A lone glutamate stands out on this patch of pirin, a target protein from Actinomycetes: it is the only charged side chain in a site built from helices and neighbouring loops. The binder is a nanobody, with binding loops CDR1, CDR2 and CDR3. All structures here are computer models, and all effects on binding are predicted from them, not measured.

Target sequence: MTAPHAVADASPGEILLEEFMAPLGLSQNALGRALRVPPRRINEIVHGNRSITPDTALRLARYFGTSAQFWLGIQQNYDLATSQRALGELLDDISPHPGIAA

Starting nanobody: QGQLVESGGGLVQPGGSLRLSCADAGSFSGFVFMGWYRQAPGKERELVARITEGGITFYADFVKGRFTISRDNAKSTLYLQMNSLKPEDTAMYYCAKLVLGPSGSFGYYWGQGTRVTVSA

Backbone model:
């Protein structure tokens, strides 16, 4: 990690790789062993093909000394941003419930 | 706002020591990690040391055992003890923390920096 960056655009896999694994010299195989998960799970997360689940978040939190809420939070933030972009104007077709709009 | 205030920088001779402090005026809870970064004139900012919420530390290779990161939770203060200082350690030193905010966003908070100069 050499400079700050805008976290909202970074995938959870990029954060795992660049902010945790690379500075500690951890390979995907080594992390898989440390977390007691198949290395394929780490590979898929790093490449953006698998979300960080609560199971993975708890293992990462234990190993790296973070909260599980951190890992789930960055995943949620990324998913919301991605979904917002994909939905675009489609949300405008949904009217708020009449009882909420007072 | 979470403000980080660095202090303890100064002018020191090669081989000398300094202790940098980073006071967290906002809140010392809820961070993912905190760390020290430095930026020498004409160079990009680089990581010196960091510590996670659970206490896992990392040091850049150039530190080579000369610096120690620590924290005092009661005082909401992060420290960097720098020993055996060299001229190449001359830089502006910044404290940073990575937090996940209440709304689910996360990001770095940076201090304003404290200058360290190592020269004969």
């Amino acid at each position: 990690m050499t400079a700050p960056h805008a976290v909202a655009d970074a995938s959870p896999g990029e954060i795992l790789l660049e902010e945790f694994m690379a500075p500690l010299g951890l390979s995907q195989n080594a992390l898989g062993r440390a977390l007691r998960v198949p290395p394929r799970r780490i590979n898929e997360i790093v490449h953006g093909n698998r979300s960080i689940t609560p199971d993975t978040a708890l293992r990462l939190a234990r190993y790296f000394g973070t909260s599980a809420q951190f890992w789930l939070g960055i995943q949620q933030n990324y998913d919301l941003a991605t979904s917002q972009r994909a939905l675009g104007e489609l949300l405008d077709d949904i009217s708020p419930h009449p009882g909420i709009a007072a | 706002q979470g403000q980080l205030v660095e202090s303890g920088g100064g002018l020191v001779q090669p081989g000398g020591s300094l202790r940098l402090s980073c006071a967290d005026a906002g809140s010392f809870s809820g961070f993912v990690f905190m760390g020290w970064y430095r930026q020498a004139p004409g160079k990009e900012r680089e990581l010196v040391a960091r510590i996670t919420e659970g206490g896992i530390t990392f040091y850049a290779d150039f530190v080579k055992g000369r610096f120690t990161i620590s924290r005092d939770n009661a005082k909401s203060t992060l420290y960097l003890q720098m020993n055996s200082l060299k001229p190449e350690d001359t830089a502006m030193y910044y404290c940073a923390k990575l937090v996940l905010g209440p709304s689910g966003s996360f990001g770095y908070y940076w201090g304003q920096g404290t200058r360290v100069t190592v020269s004969a």

Numbering runs sequentially along each chain and follows no antibody scheme. Every mutation is in the binder, and each variant is made from, and compared with, the best design so far.

Is changing Arg50 to Ala and Ile56 to Thr likely to harm binding?

Prediction: Yes, likely harmful. Both mutations shrink CDR2 side chains, removing a positive charge and some nonpolar surface. Neither the start nor this variant can be placed reliably on the target, so contacts cannot explain the decline. The starting design is kept.

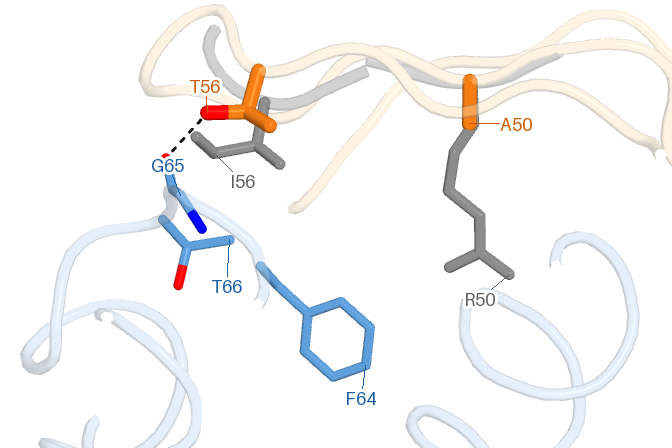
Arg50 to Ala and Ile56 to Thr near target Phe64, Gly65 and Thr66, with the old binder laid onto the new pose, old side chains gray, new ones orange and target residues blue. These views use one predicted model apiece and draw its polar contacts as dashes; some don't hold up in repeat predictions, and the text doesn't count them.

Statement: Glu53 to Gln with Gly104 to Tyr would impair recognition of the target. True?

Prediction: Not true; recognition stays about steady. Removing a CDR2 charge and adding an aromatic ring to CDR3 leaves the binder's position just as uncertain, and neither mutation is retained.

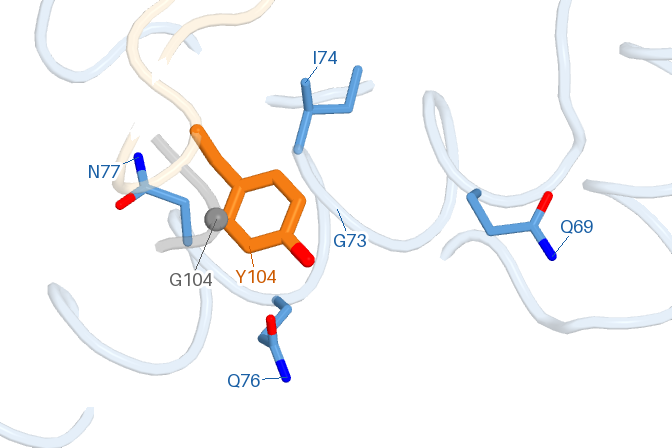
Gly104 to Tyr beside target Gly73, Ile74 and Asn77.

Would Phe106 to Tyr with Tyr108 to Arg be expected to raise or lower binding?

Prediction: Neither; binding is likely little changed. CDR3 gains a positive charge and a hydroxyl at position 106, but no dependable binding mode emerges. The starting design remains the reference.

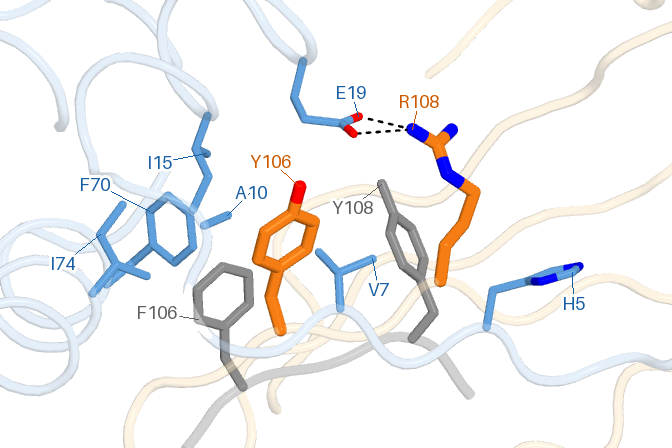
Phe106 to Tyr and Tyr108 to Arg with target Val7, Ile15, Glu19 and Phe70.

How would binding shift if the binder changed Ile56 to Leu?

Prediction: It would probably strengthen greatly. The binder now takes up a well-defined position, with Leu56 in CDR2 resting against target Phe64. Leucine and isoleucine are equal in size, but leucine branches one carbon farther from the backbone, which suggests that shape matters beside this ring. This variant becomes the best design so far.

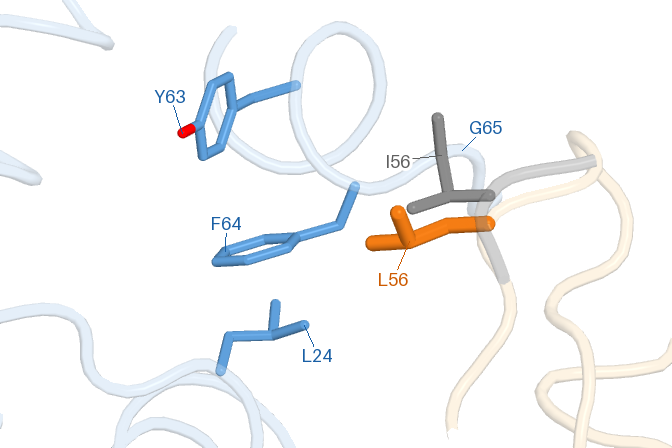
Ile56 to Leu beside target Leu24, Tyr63, Phe64 and Gly65.

Does Leu98 to Glu with Ser105 to Pro strengthen binding?

Prediction: Yes, by a wide margin. In CDR3, Ser105 only grazes target Asn77, whereas Pro105 lays its nonpolar ring against target Ile15. Position 98 has no lasting target contact before or after.

Elsewhere, binder Leu100 meets target Ile74, and the backbones of binder Glu53 and Gly101 gain hydrogen bonds to target Gly65 and Asn77, respectively. Binder Phe106 leaves target Val7 and Ile74. This variant alone cannot divide the credit between its mutations, and both are carried forward with Leu56.

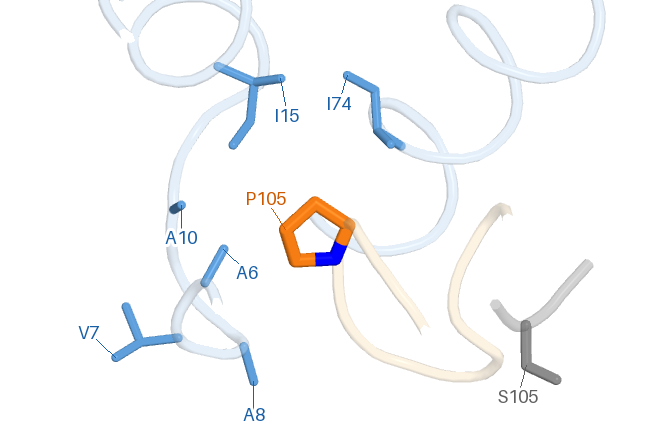
Ser105 to Pro near target Val7, Ile15 and Ile74, with the old binder laid onto the new pose.

Is changing Phe33 to Lys and Leu100 to Asn likely to harm binding?

Prediction: Yes, likely very harmful. Binder Phe33 in CDR1 lies against target Phe20, while Lys33 finds no steady partner. Leu100 in CDR3 covers target Phe70, Gly73 and Ile74, while Asn100 merely brushes target Phe20 and Phe70. The binder also docks differently. Polar side chains seem poorly suited to this oily surface, and the pair is dropped.

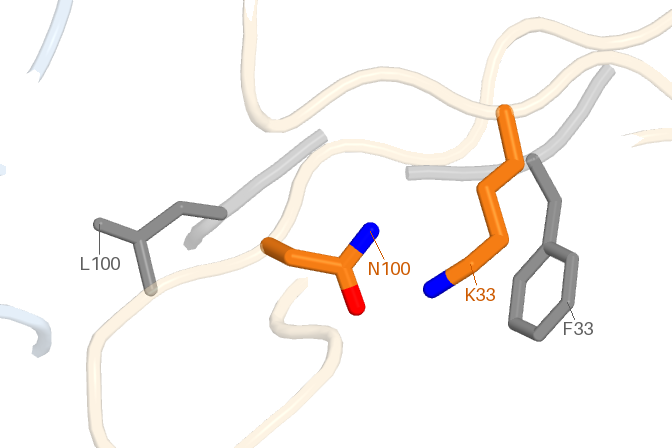
Phe33 to Lys and Leu100 to Asn, with the old binder laid onto the new pose.

Statement: Phe58 to Gln with Pro105 to Ser would impair recognition. True?

Prediction: True, recognition would be severely impaired. Phe58 in CDR2 spans target Phe20, Pro23 and Leu24. Glutamine keeps the last two and hydrogen-bonds to the backbone of target Glu19, but gives up the aromatic contact. Ser105 loses target Ile15, and binder Gly101 loses its bond to target Asn77. The new hydrogen bond apparently cannot repay these losses, and neither mutation is kept.

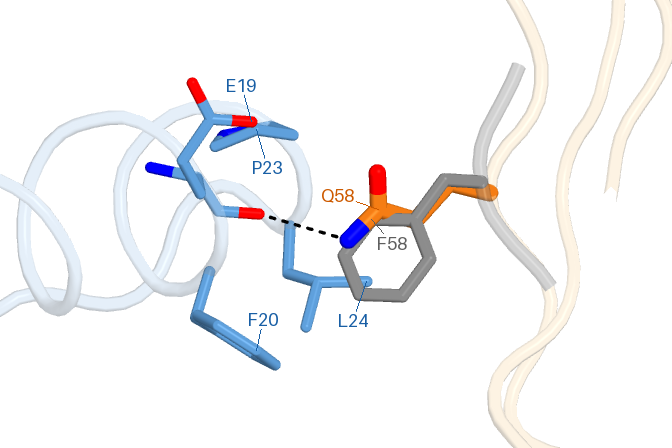
Phe58 to Gln with target Glu19, Phe20, Pro23 and Leu24.

Relative to the best design so far, would Arg50 to Lys with Leu56 to Asn raise or lower binding?

Prediction: Lower it sharply, most likely. Binder Arg50 forms both a salt bridge with target Glu19 and a hydrogen bond to its backbone. Lysine keeps the charge but lacks arginine's broad array of donors, while Asn56 puts an amide where leucine meets target Phe64. Either could explain why the variant no longer docks reliably. It is set aside.

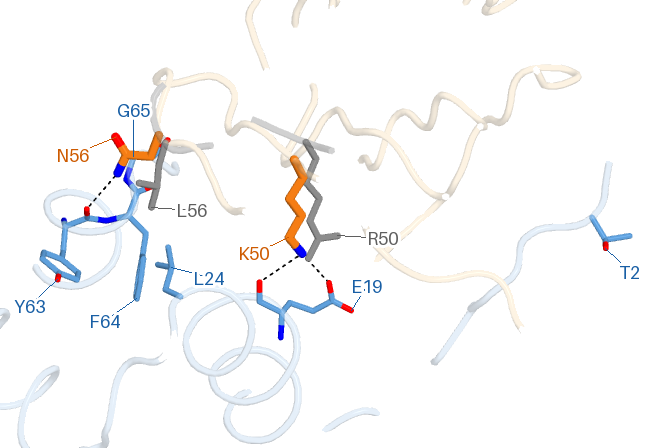
Arg50 to Lys and Leu56 to Asn with target Glu19, Leu24 and Phe64.

How would binding shift with Thr52 to Ser and Pro105 to Ser?

Prediction: It would likely weaken greatly. Thr52 in CDR2 hydrogen-bonds to the backbone of target Phe64 and Gly65, and Pro105 contacts target Ile15. Serine preserves threonine's hydroxyl, but this variant's placement is too uncertain to say whether those bonds survive. Thr52 and Pro105 stay.

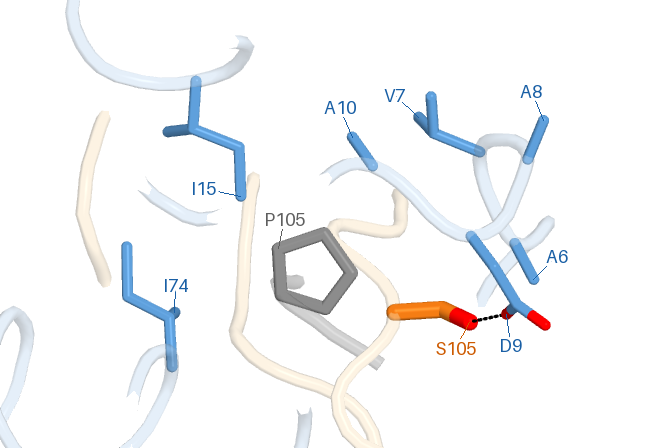
Pro105 to Ser near target Val7, Ala8, Ile15 and Ile74.

Does Leu56 to Tyr with Pro102 to Arg strengthen binding?

Prediction: No, binding gets much weaker. Leu56 sits against target Phe64, while Pro102 in CDR3 only skims target Asn77. Tyrosine may be too bulky, or losing proline may loosen the loop, but the variant has no trustworthy placement from which to judge. Both mutations are discarded.

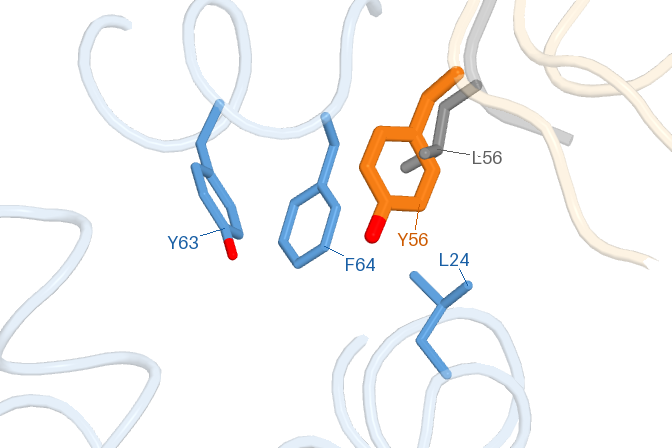
Leu56 to Tyr beside target Leu24, Tyr63 and Phe64.

Is changing Val32 to Met and Pro102 to His likely to harm binding?

Prediction: Yes, likely harmful. Met32 in CDR1 meets target Phe70 as valine does, and His102 stays at the fringe of target Asn77. Binder Thr52 and Pro105 pick up target Thr66 and Val7, respectively, while binder Phe106 loses target Glu19. These exchanges do not clearly explain the decline. The variant is not kept.

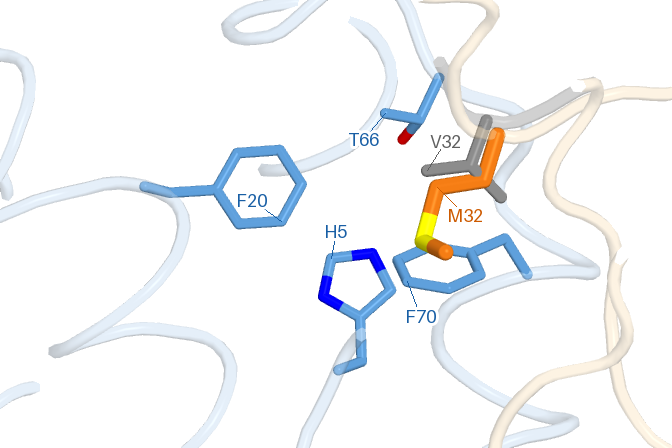
Val32 to Met with target Phe20, Thr66 and Phe70.

Statement: Pro105 to Ser on its own would impair recognition. True?

Prediction: True, recognition would be greatly impaired. Serine gives up target Ile15 for a faint touch on target Ala8. Binder Gly101 loses its hydrogen bond to target Asn77, and binder Phe106 parts from target Glu19. Because Glu98 is still present, this variant isolates the value of Pro105, which appears to anchor its stretch of CDR3. Proline stays.

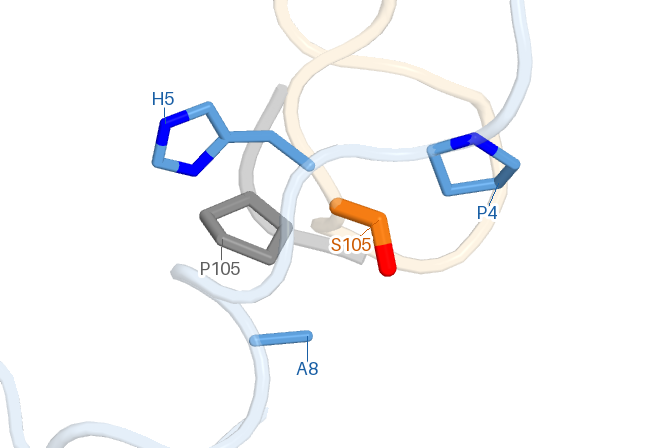
Pro105 to Ser near target Pro4, His5 and Ala8, with the old binder laid onto the new pose.

Would Leu56 to Phe be expected to raise or lower binding?

Prediction: Lower it a great deal, most likely. Phe56 keeps target Phe64 and also reaches target Leu24, and binder Trp110 gains target Ala3. However, binder Phe58 loses target Pro23. The larger ring may disturb its neighbour's fit, so touching more residues need not mean a better interface. Leu56 is retained.

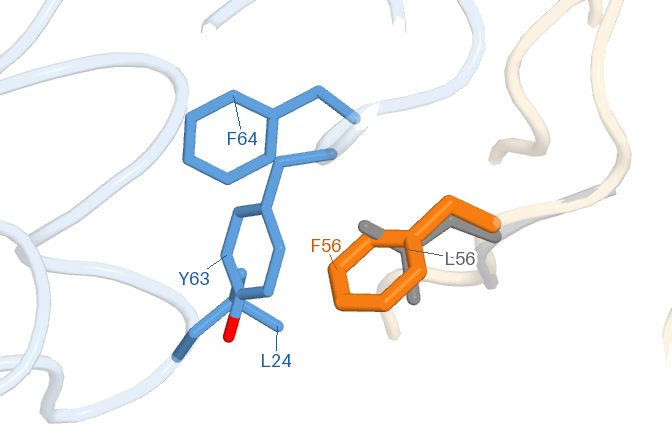
Leu56 to Phe beside target Leu24, Tyr63 and Phe64.

How would binding shift with Phe58 to Leu and Tyr108 to Asn?

Prediction: It would likely weaken. Leu58 holds target Pro23 and Leu24 but no longer reaches target Phe20. In CDR3, Asn108 loses the contact that tyrosine makes with target Pro4. Binder Arg50 also loses its hydrogen bond to the backbone of target Glu19. Either ring may supply useful reach, and both are kept.

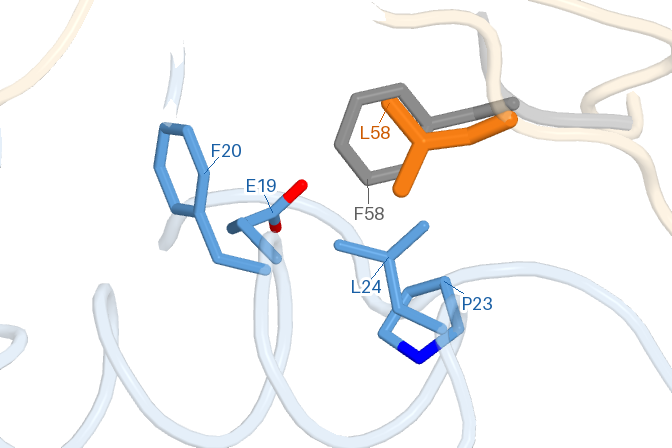
Phe58 to Leu with target Glu19, Phe20, Pro23 and Leu24.

Does Pro105 to Ser with Phe106 to Tyr strengthen binding?

Prediction: No, binding gets far weaker. Tyr106 keeps target Ile15 and Phe70 and trades target Glu19 for Val7 and Ile74, adding a backbone hydrogen bond with that valine. The binder shifts, and its residues 105, 100 and 101 lose their holds on target Ile15, Ile74 and Asn77, respectively. Ser105 alone is very costly, so tyrosine's share is unclear. The pair is dropped.

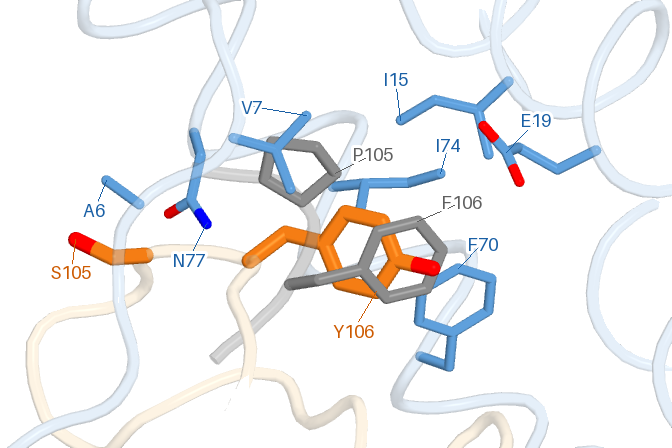
Pro105 to Ser and Phe106 to Tyr with target Val7, Ile15, Phe70 and Ile74.

Is changing Val32 to Lys and Phe106 to Asn likely to harm binding?

Prediction: Yes, likely very harmful. Lys32 keeps target Phe70, adds target Phe20 and forms a salt bridge with target Glu19. Yet Asn106 abandons target Ile15, Glu19 and Phe70, while binder Leu100 and Pro105 come off target Phe70 and Ile15. Target Glu19 also loses its backbone bond with binder Arg50 and sits near the like charge of binder Glu98. Lost packing and repulsion plausibly outweigh the new ion pair. Neither mutation is kept.

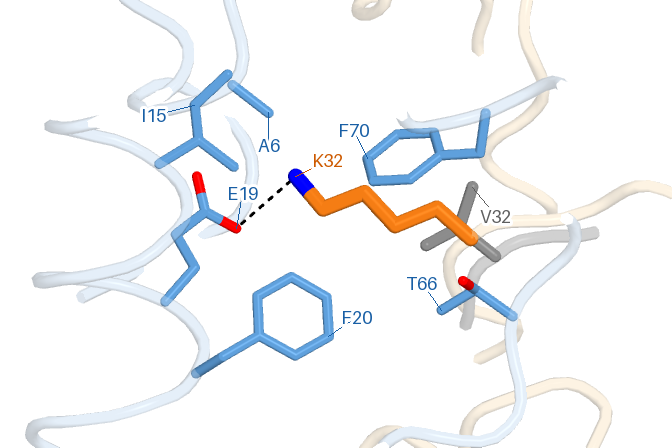
Val32 to Lys with target Ile15, Glu19, Phe20 and Phe70.

Statement: Gly104 to Ser with Pro105 to Val would impair recognition. True?

Prediction: Not true; recognition stays about steady. Val105 keeps target Ile15 and adds target Phe70. Position 104 loses its backbone hydrogen bond to target Asn77, binder Arg50 its bond to the backbone of target Glu19, and binder Phe106 its contact with target Ile15. Valine serving where serine does not suggests that nonpolar contact matters more at 105 than proline's rigidity. The best design so far is unchanged.

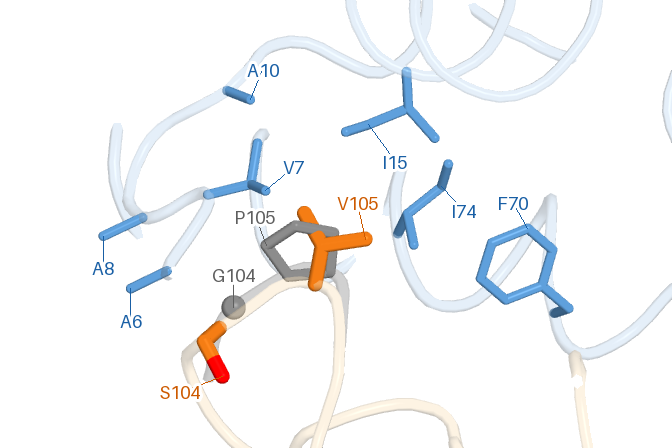
Gly104 to Ser and Pro105 to Val near target Val7, Ile15, Phe70 and Ile74.

Would Glu53 to Met with Ser103 to Arg be expected to raise or lower binding?

Prediction: Lower it steeply, most likely. Binder Glu53 bonds to target Gly65 backbone to backbone, and Ser103 in CDR3 only brushes target Ala8 and Asn77. Neither side chain has an obvious role, so the contacts do not explain why the variant lacks a reliable binding mode. It is set aside.

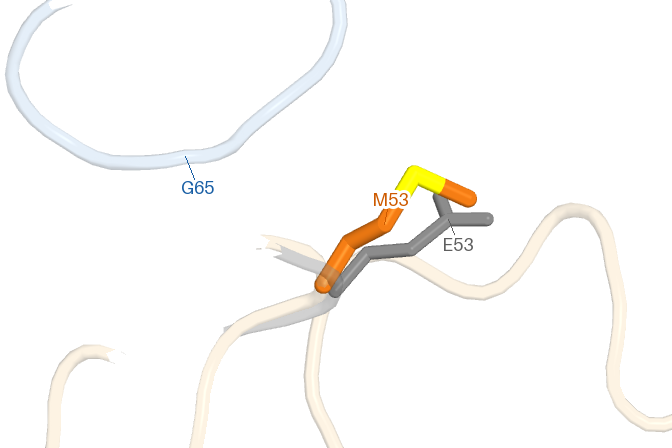
Glu53 to Met beside target Gly65, with the variant laid onto the earlier design's pose.

How would binding shift with Ser103 to Ala and Gly104 to Ala?

Prediction: It would probably not shift much. Both alanines lightly touch target Ala8 and Asn77, and position 104 gives up its backbone hydrogen bond to that asparagine. This part of CDR3 seems to tolerate small side chains, but the variant offers no clear gain and is not adopted.

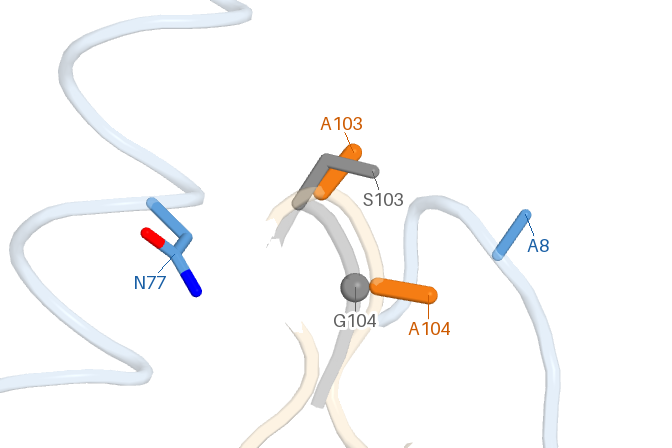
Ser103 to Ala and Gly104 to Ala beside target Ala8 and Asn77.

Which design comes out best overall?

It carries Ile56 to Leu, Leu98 to Glu and Ser105 to Pro. It is predicted to bind far better than the start, with a confidently modelled interface.

Final sequence: QGQLVESGGGLVQPGGSLRLSCADAGSFSGFVFMGWYRQAPGKERELVARITEGGLTFYADFVKGRFTISRDNAKSTLYLQMNSLKPEDTAMYYCAKEVLGPSGPFGYYWGQGTRVTVSA

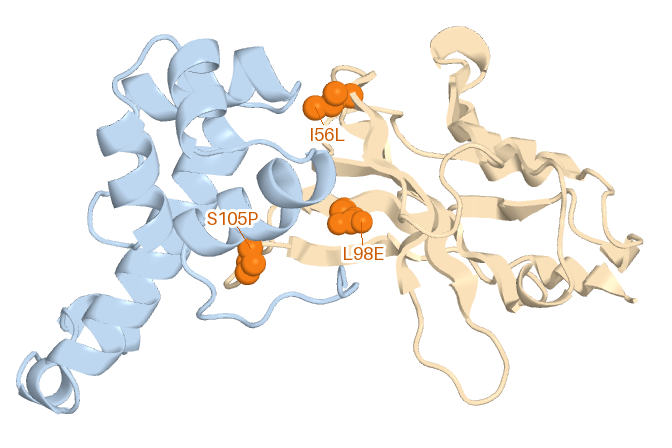
The whole final complex, with the target pale blue, the binder pale orange and binder Leu56, Glu98 and Pro105 as orange spheres.

What does this target want from a binder?

The predictions favor closely fitted nonpolar side chains. The clearest evidence is for leucine at binder position 56, against target Phe64, and a compact nonpolar residue at 105, against target Ile15, where proline serves and valine appears to as well.

Paired mutations give less direct support to the other anchors: binder Phe33 and Phe58 around target Phe20, binder Val32, Leu100 and Phe106 around target Phe70, and binder Tyr108 on target Pro4, which framework Tyr37 and Trp110 also contact. The favored design meets target Glu19 with Arg50, and hydrogen-bonds to target Gly65 through binder residues 52 to 54 and to target Asn77 through the CDR3 backbone. Small residues are tolerated at 103 and 104.

The predictions argue against isoleucine or an aromatic ring at 56, serine at 105, and polar replacements for the nonpolar anchors, even when they bring a new hydrogen bond or salt bridge.